# A nanobody against the helical face and tail of a tail assembly chaperone

The surface that the nanobody covered on its target, a tail assembly chaperone, had two parts. One was a helical face, where methionine, leucine and phenylalanine side chains lay beside polar and charged ones. The other was a C-terminal tail rich in lysine and arginine.

Target sequence: MANPIKGEIAFDADGTPYKLVFDFNAIVAIEEEFDIKMEDLGEVMGAKASSFRKVFQIGLQRFHDDVTEEEAGDIITAVGTAEASQLITRAFQASFPATEAGNTNARPQKAKGRRTG

Starting nanobody: QVQLVESGGGVVQTGDSLMLSCTVSGHTSGIIQMGWFRQTPRKQREFVAAITTIIGLKIYGNSVKGRFTVSRDNAKNMVYLRMNSLKPEDTAVYFCAVDTGESTSTTISDVDYYWGQGTQVTVSS

The predicted pose of the binder on its target:
């Protein structure tokens, strides 16, 4: 289990450990690659598998600068597309944490998505 | 508190399309993803689709990929599910779900969500 150091998300693919992070340089790389606003990145990723793969590769660059696009695609295959999407989501959440959590209700009314029990 | 109200459910025929809507209100700051789950009486609640708020990434369950589309309207705090090529197996109560980011799980079904009341979709053969 990774000790998350601001924005990194650890995972395993076929027995190999990886870390995913969208630091400032990753954000710049994404903007240069796609020439889009960050809020529109998900549509680009959903429209083309090559775009999804490129974003995943960029998220690996900080800790795995030798991973090629093809290798990133193999990693996505190993973990599955839905899991890769969730990893990206958590990595972006970790880089853009909510800043308006000052007034919280102390009574949680949440439940897991899957029934447990 | 977050309040979620679904609409758009109903009875349709196999092959039809239907669009569900969910209005999200209350304390909506900090929402990181919004989406849909569905449930039948004999099965666990199943992930259907979600859209993330930072980059707009759309995530789909395997059983609906290619047939369903999730979308959002940030100005109105609404999330939508367009369901095409409906099958009897899609018959379920569909729940709107909102993730405010407190869970650390990377498994989408294990995240803690706020839930709507559900809307019934029935697909006749």
């Amino acid at each position: 289990m990774a000790n998350p150091i601001k924005g990194e998300i650890a995972f395993d693919a076929d027995g190999t450990p990886y870390k995913l992070v969208f630091d400032f340089n990753a954000i710049v790389a994404i903007e240069e690659e796609f020439d889009i606003k960050m809020e529109d990145l998900g549509e680009v990723m959903g429209a083309k598998a090559s775009s999804f793969r490129k974003v995943f590769q960029i998220g690996l660059q900080r800790f795995h600068d030798d991973v090629t696009e093809e290798e990133a695609g193999d990693i996505i295959t190993a973990v599955g597309t839905a899991e890769a999407s969730q990893l990206i989501t958590r990595a972006f959440q970790a880089s853009f944490p909510a800043t308006e959590a000052g007034n919280t209700n102390a009574r949680p009314q949440k439940a897991k998505g899957r029934r447990t029990g | 508190q977050v309040q979620l109200v679904e609409s758009g459910g109903g009875v349709v025929q196999t092959g039809d399309s239907l669009m569900l809507s969910c209005t999200v209100s209350g304390h909506t700051s900090g929402i990181i993803q919004m989406g849909w789950f569905r449930q039948t009486p004999r099965k666990q609640r199943e992930f259907v689709a979600a859209i993330t708020t930072i980059i707009g990434l759309k995530i789909y369950g395997n059983s609906v990929k290619g047939r369903f589309t999730v979308s959002r309207d940030n100005a109105k705090n609404m999330v939508y599910l367009r369901m095409n090529s409906l099958k009897p197996e899609d018959t379920a109560v569909y729940f709107c779900a909102v993730d405010t980011g407190e869970s650390t799980s990377t498994t989408i079904s294990d995240v803690d969500y706020y839930w709507g009341q559900g809307t019934q979709v029935t697909v006749s053969s």

All structures and binding effects here were computed, so each should be read as a prediction rather than a measurement. Numbering runs sequentially along each chain and follows no antibody scheme.

At the start, the binder's CDR2 loop lay on the helices, while CDR3 reached from the helices to the tail, assisted by framework residues. A script chose the substitutions, and each round was compared with the best design so far, called the baseline.

## Round 1: p.Ile55Gln and p.Asp99Asn

With p.Ile55Gln in CDR2 and p.Asp99Asn in CDR3, the nanobody was predicted to bind far worse, and the starting design remained the baseline. Ile55 had nestled against target Met38, Leu41 and Phe92, while Asp99 had formed a salt bridge with target Arg90. The variant could not be placed reliably. Putting a polar amide in a hydrophobic patch and neutralizing half an ion pair could each have been costly, but their effects were not separated.

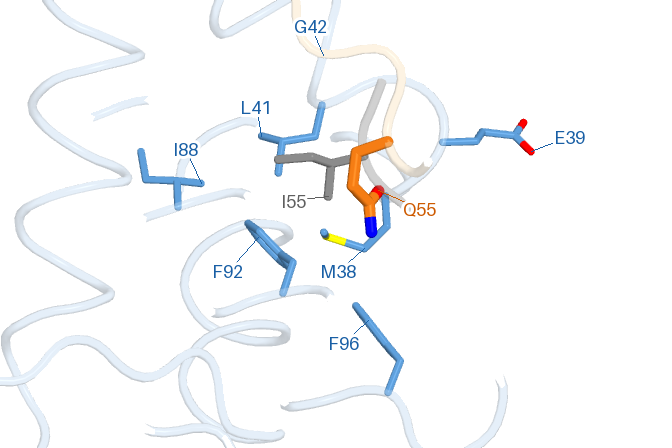
The p.Ile55Gln site, with the old side chain gray, the new one orange, and target residues including Met38, Leu41 and Phe92 blue. These views use one predicted model apiece and draw its polar contacts as dashes; the text counts only contacts that most of the models share.

## Round 2: p.Thr52Ser and p.Thr106Val

Combining p.Thr52Ser in CDR2 with p.Thr106Val in CDR3 gave a better predicted binder, and both were carried forward. Each position kept its target partner, Thr89 for Ser52 and Leu87 for Val106. Elsewhere, binder Ile32 gained target Arg90, and binder Gln44 stopped packing against target Arg114. Valine replaces threonine's hydroxyl with a methyl, which may have suited the leucine, although neither substitution could be credited alone.

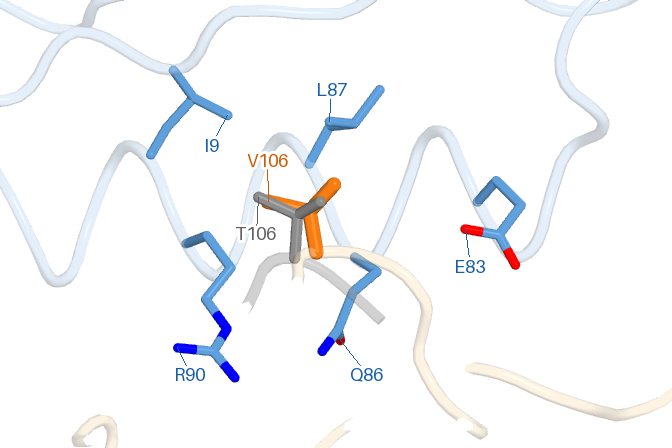
The p.Thr106Val site with target Ile9, Gln86, Leu87 and Arg90.

## Round 3: p.Tyr114Ser

The CDR3 substitution p.Tyr114Ser was computed to be roughly neutral and was not kept. The tyrosine had rested against target Lys110, whereas serine found no lasting partner, and the binder shifted. That ring contact was apparently dispensable.

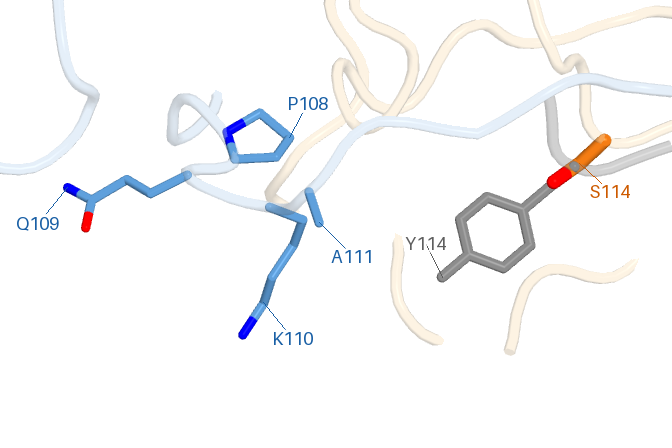
The p.Tyr114Ser site with target Pro108, Gln109, Lys110 and Ala111.

## Round 4: p.Ile59Thr and p.Gly101Asn

A variant carrying p.Ile59Thr in CDR2 and p.Gly101Asn in CDR3 was predicted to bind about as well as the baseline, which stayed in place. Threonine preserved isoleucine's contacts with target Ala82 and Ser85. Asn101 hydrogen-bonded to target Arg90, which glycine had only grazed. An added hydrogen bond may gain little when both partners must give up water to form it.

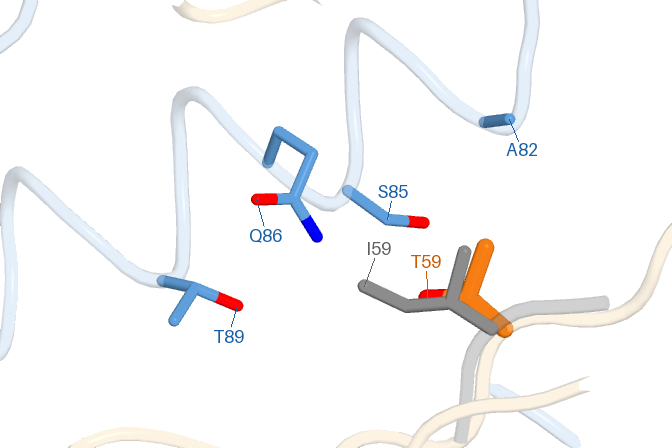
The p.Ile59Thr site with target Ala82, Ser85, Gln86 and Thr89.

## Round 5: p.Gly56Glu and p.Glu102Gln

Together, p.Gly56Glu in CDR2 and p.Glu102Gln in CDR3 were expected to hurt binding, and both were dropped. Glu102 had formed a salt bridge with target Lys110, but the neutral glutamine merely brushed target Arg90. Gly56 had lightly touched target Gly42 and Glu43, and glutamate stayed near only Gly42. The binder moved, losing CDR2 packing against target Met38 and Gly42. The broken ion pair, the new negative charge, or both could have been responsible.

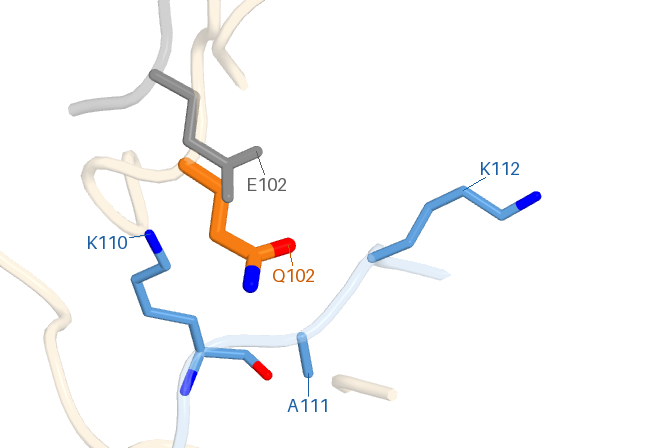
The p.Glu102Gln site with target Lys110, Ala111 and Lys112, the earlier binder superimposed on the new pose.

## Round 6: p.Leu57Phe

By the model, p.Leu57Phe in CDR2 made the nanobody less likely to bind, so leucine stayed. Leucine had fitted among target Gly42, Met45, Ser85 and Ile88. Phenylalanine reached target Phe52 but lost Ile88, keeping the rest. A flat, rigid ring probably matched this hollow less well than a branched chain did.

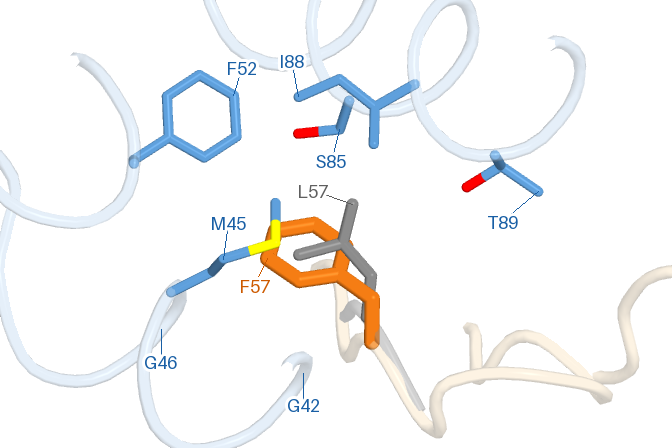
The p.Leu57Phe site with target Gly42, Met45, Phe52, Ser85 and Ile88.

## Round 7: p.Ser103Ala

The CDR3 substitution p.Ser103Ala yielded a poorer predicted binder and was discarded. The backbone of Ser103 had hydrogen-bonded to target Arg90, while alanine held no consistent contact. The binder settled differently, gaining some contacts but pulling its Ile55 off target Met38 and Leu41. Because the lost bond came from the backbone, serine may have acted indirectly, by supporting the loop's shape.

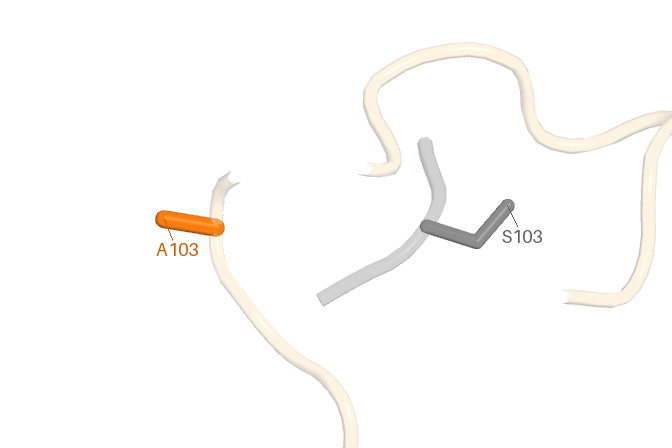
The p.Ser103Ala site, with the earlier binder superimposed on the new pose and no target residue near enough to draw.

## Round 8: p.Ser52Gly

Predicted binding was essentially unchanged by p.Ser52Gly in CDR2, and the baseline kept serine. Packing against target Thr89 dwindled to a faint touch, suggesting that the serine side chain contributed little.

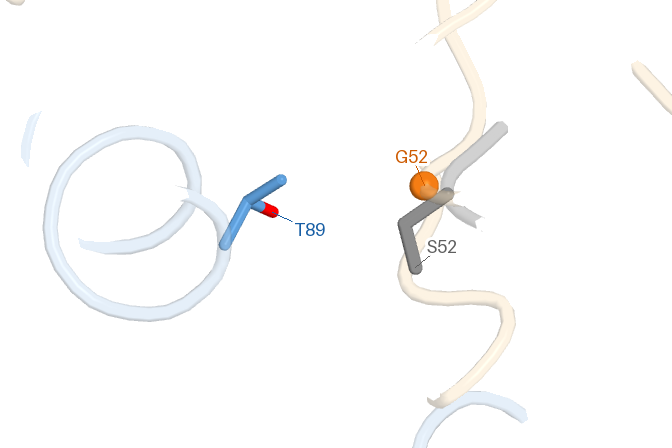
The p.Ser52Gly site with target Thr89.

## Round 9: p.Gly56Glu

Tried alone, p.Gly56Glu in CDR2 was computed to be unfavorable and was not adopted. Glutamate again skimmed target Gly42 and lost glycine's slight contact with target Glu43. As the binder shifted, its Gln33 lost a hydrogen bond to target Gln86, and its Ile55 left target Met38. Repulsion from target Glu39 and Glu43 was a plausible cause. This substitution might therefore have accounted for round 5, leaving the value of binder Glu102 unsettled.

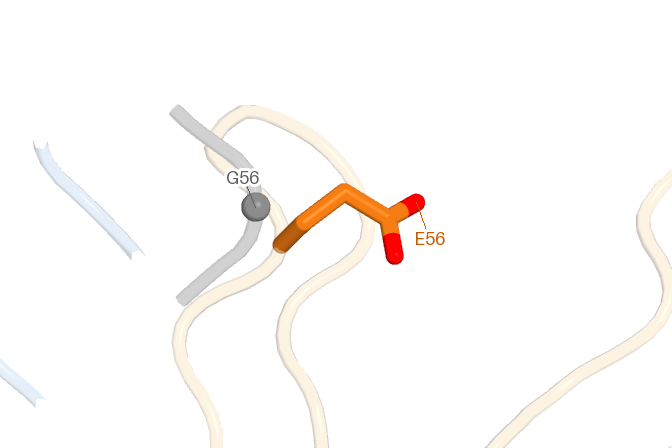
The p.Gly56Glu site, with no target residue within drawing range.

## Round 10: p.Ile59Phe

With p.Ile59Phe in CDR2, the design was predicted to bind better and became the baseline. The ring retained target Ala82 and Ser85 and extended to Gln86. Binder Lys65 and Val106 also gained hydrogen bonds to target Thr81 and Gln86, respectively, and binder Ile108 met target Ala82. The larger side chain seemed to seat the nanobody more fully along this helix.

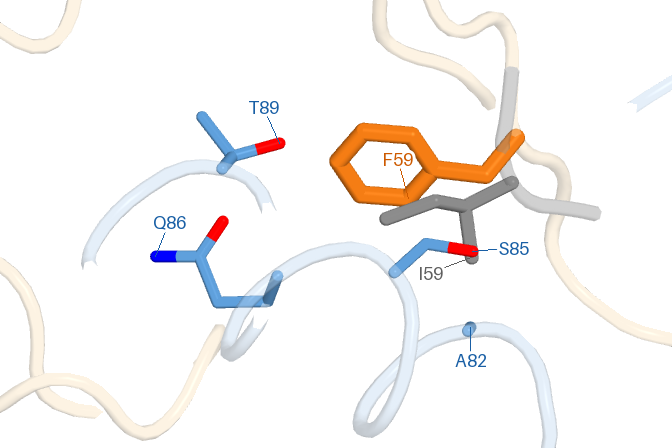
The p.Ile59Phe site with target Ala82, Ser85, Gln86 and Thr89.

## Round 11: p.Phe59Lys

At the same position, p.Phe59Lys left the nanobody about as likely to bind, by the model, and phenylalanine was retained. Lysine gave up target Ala82, stayed against Ser85, and hydrogen-bonded to Gln86 and Thr89. Among other rearrangements, binder Asp99 lost its salt bridge to target Arg90. This fairly polar stretch of helix apparently accepted either aromatic packing or hydrogen bonds from a long side chain.

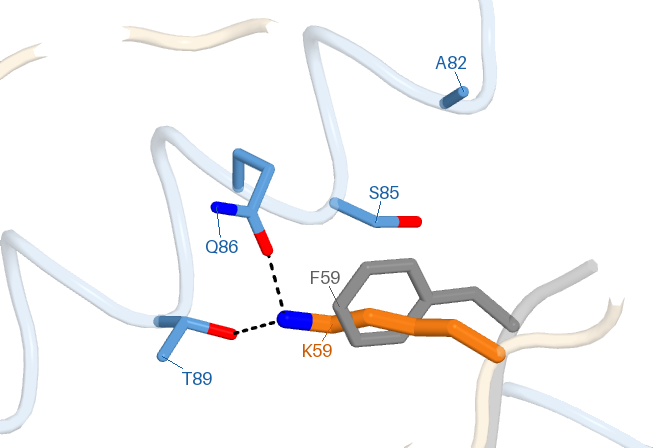
The p.Phe59Lys site with target Ala82, Ser85, Gln86 and Thr89.

## Round 12: p.Asp110Thr and p.Tyr113Ile

The CDR3 pair p.Asp110Thr and p.Tyr113Ile produced a much poorer predicted binder and was set aside. Both original residues had held the target's tail through backbone hydrogen bonds, Asp110 to Lys112 and Tyr113 to Ala111, and the tyrosine had also covered target Gly113. No dependable arrangement emerged for the variant. The β-branched replacements may have disturbed this segment, though losing the ring or the negative charge could also have mattered.

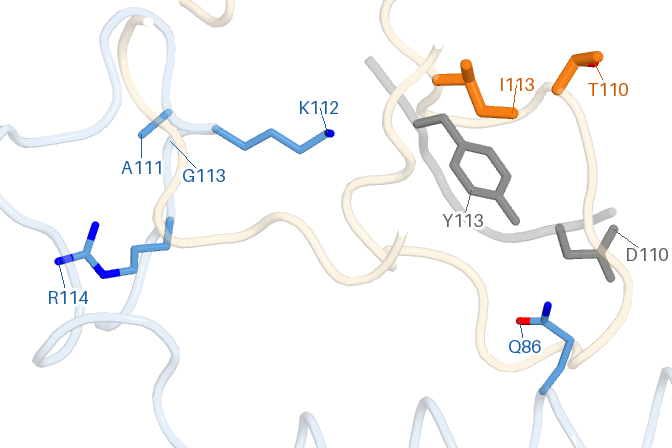
The p.Asp110Thr and p.Tyr113Ile sites with target Gln86, Ala111, Lys112, Gly113 and Arg114.

## Round 13: p.Gly56Lys and p.Ser109Tyr

Introducing p.Gly56Lys in CDR2 with p.Ser109Tyr in CDR3 was expected to help, and both entered the baseline. Lys56 made only glancing contacts, adding target Glu39 to Gly42 and Glu43. Ser109 had bonded to the tail's backbone and leaned on target Arg114, whereas tyrosine lay across Gly113, Arg114 and Arg115. Binder Ile55 lost target Met38.

Broader packing on the tail could have explained the gain. So could a positive charge near the target's glutamates, consistent with round 9, but neither substitution was tested alone.

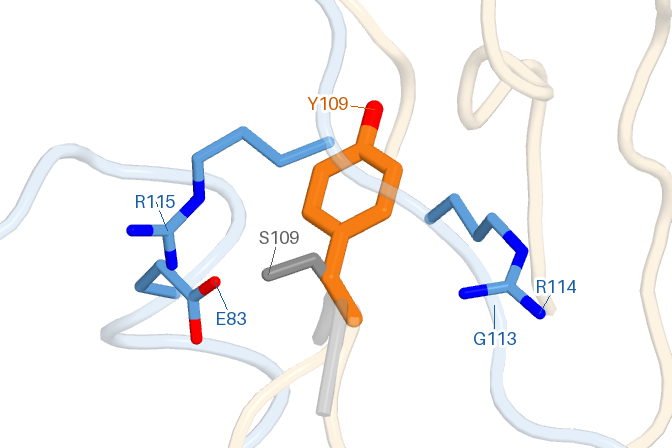
The p.Ser109Tyr site with target Glu83, Gly113, Arg114 and Arg115.

## Round 14: p.Phe59Trp and p.Tyr113Phe

The combination of p.Phe59Trp in CDR2 and p.Tyr113Phe in CDR3 was computed to be strongly unfavorable, leaving the baseline unchanged. Tryptophan traded target Gln86 for Thr89. Phe113 kept the backbone bond to target Ala111 but no longer covered Gly113. Meanwhile, binder Val106 exchanged target Ile9, Gln86 and Arg90 for Leu87. The bulkier indole or the missing hydroxyl may have displaced CDR3, but the contacts did not clearly explain so large an effect.

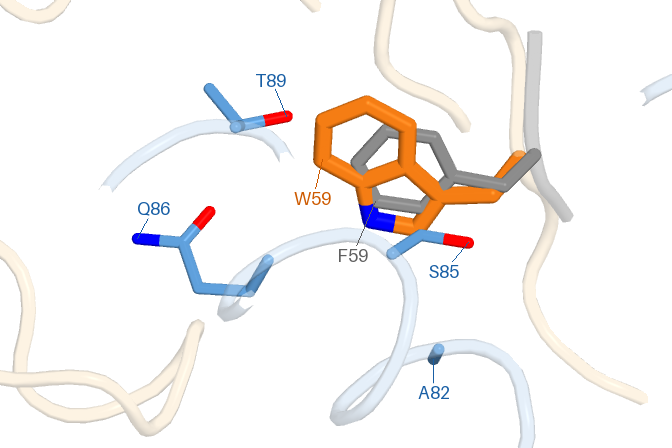
The p.Phe59Trp site with target Ala82, Ser85, Gln86 and Thr89.

## Round 15: p.Ile54Leu

After p.Ile54Leu in CDR2, the nanobody was more likely to bind, by the model, and leucine was carried forward. In the baseline, isoleucine had rested on target Gln93. Leucine instead engaged target Phe92 and Phe96, and binder Ile55 regained target Met38. Since the two side chains are isomers, the benefit probably came from shape, with the more distant branch fitting the aromatic patch better.

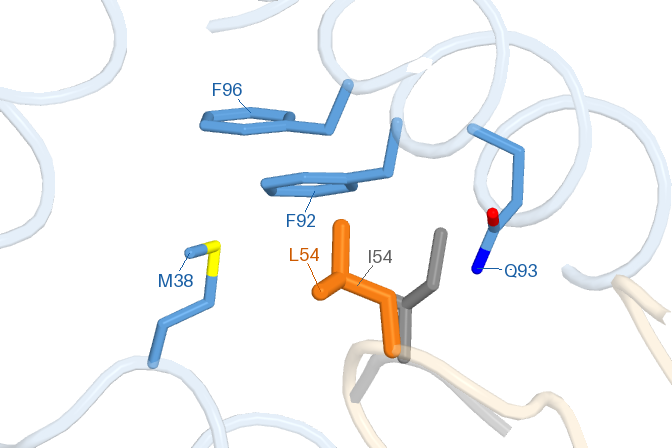
The p.Ile54Leu site with target Met38, Phe92, Gln93 and Phe96.

## Round 16: p.Leu54Pro and p.Tyr109Glu

A design bearing p.Leu54Pro in CDR2 and p.Tyr109Glu in CDR3 was predicted to bind far worse and was not kept. Leu54 had contacted target Phe92 and Phe96, and Tyr109 had joined the tail through both packing and backbone bonds. The variant's position was too uncertain to assign new contacts. Proline may have distorted CDR2, and glutamate, although complementary to the tail in charge, removed an aromatic surface.

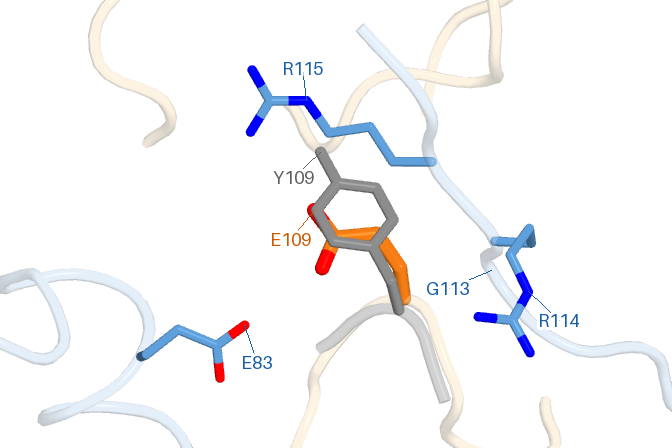
The p.Tyr109Glu site with target Glu83, Gly113, Arg114 and Arg115, the variant superimposed on the earlier design's pose.

## The resulting design

The best design came from round 15 and was predicted to bind far better than the starting nanobody, with a confidently modelled interface. It carried p.Thr52Ser, p.Ile54Leu, p.Gly56Lys, p.Ile59Phe, p.Thr106Val and p.Ser109Tyr.

Final sequence: QVQLVESGGGVVQTGDSLMLSCTVSGHTSGIIQMGWFRQTPRKQREFVAAISTLIKLKFYGNSVKGRFTVSRDNAKNMVYLRMNSLKPEDTAVYFCAVDTGESTSVTIYDVDYYWGQGTQVTVSS

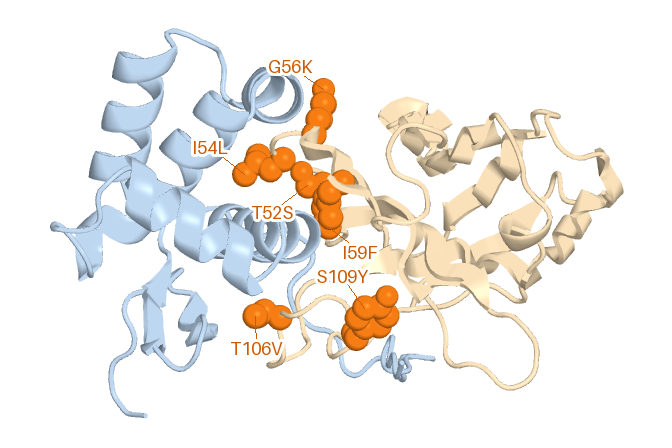
The whole final complex, with the target pale blue, the binder pale orange, and side chains that differ from the start as orange spheres.

## What this target wants from a binder

On the helical face, the predictions favored branched aliphatic side chains in CDR2: Leu54 against target Phe92 and Phe96, Ile55 against target Met38, Leu41 and Phe92, and Leu57 beside target Met45. Binder position 59 did best with phenylalanine or lysine, both of which reached target Gln86, while serine or glycine sufficed at 52. Lysine at 56 and valine at 106 were favored, each as part of a pair.

In CDR3, the favored design kept Asp99 and Ser103 at target Arg90. It held the tail through backbone hydrogen bonds, with binder Tyr109 and Tyr113 adding aromatic cover.

The predictions argued against glutamate at binder position 56, phenylalanine at 57 and alanine at 103. The largest predicted losses came from paired substitutions at 55 and 99, 110 and 113, 59 and 113, and 54 and 109. Individual blame remained uncertain there, but each pair altered either a hydrophobic anchor in CDR2 or a tyrosine on the tail, or both, making those the features to preserve.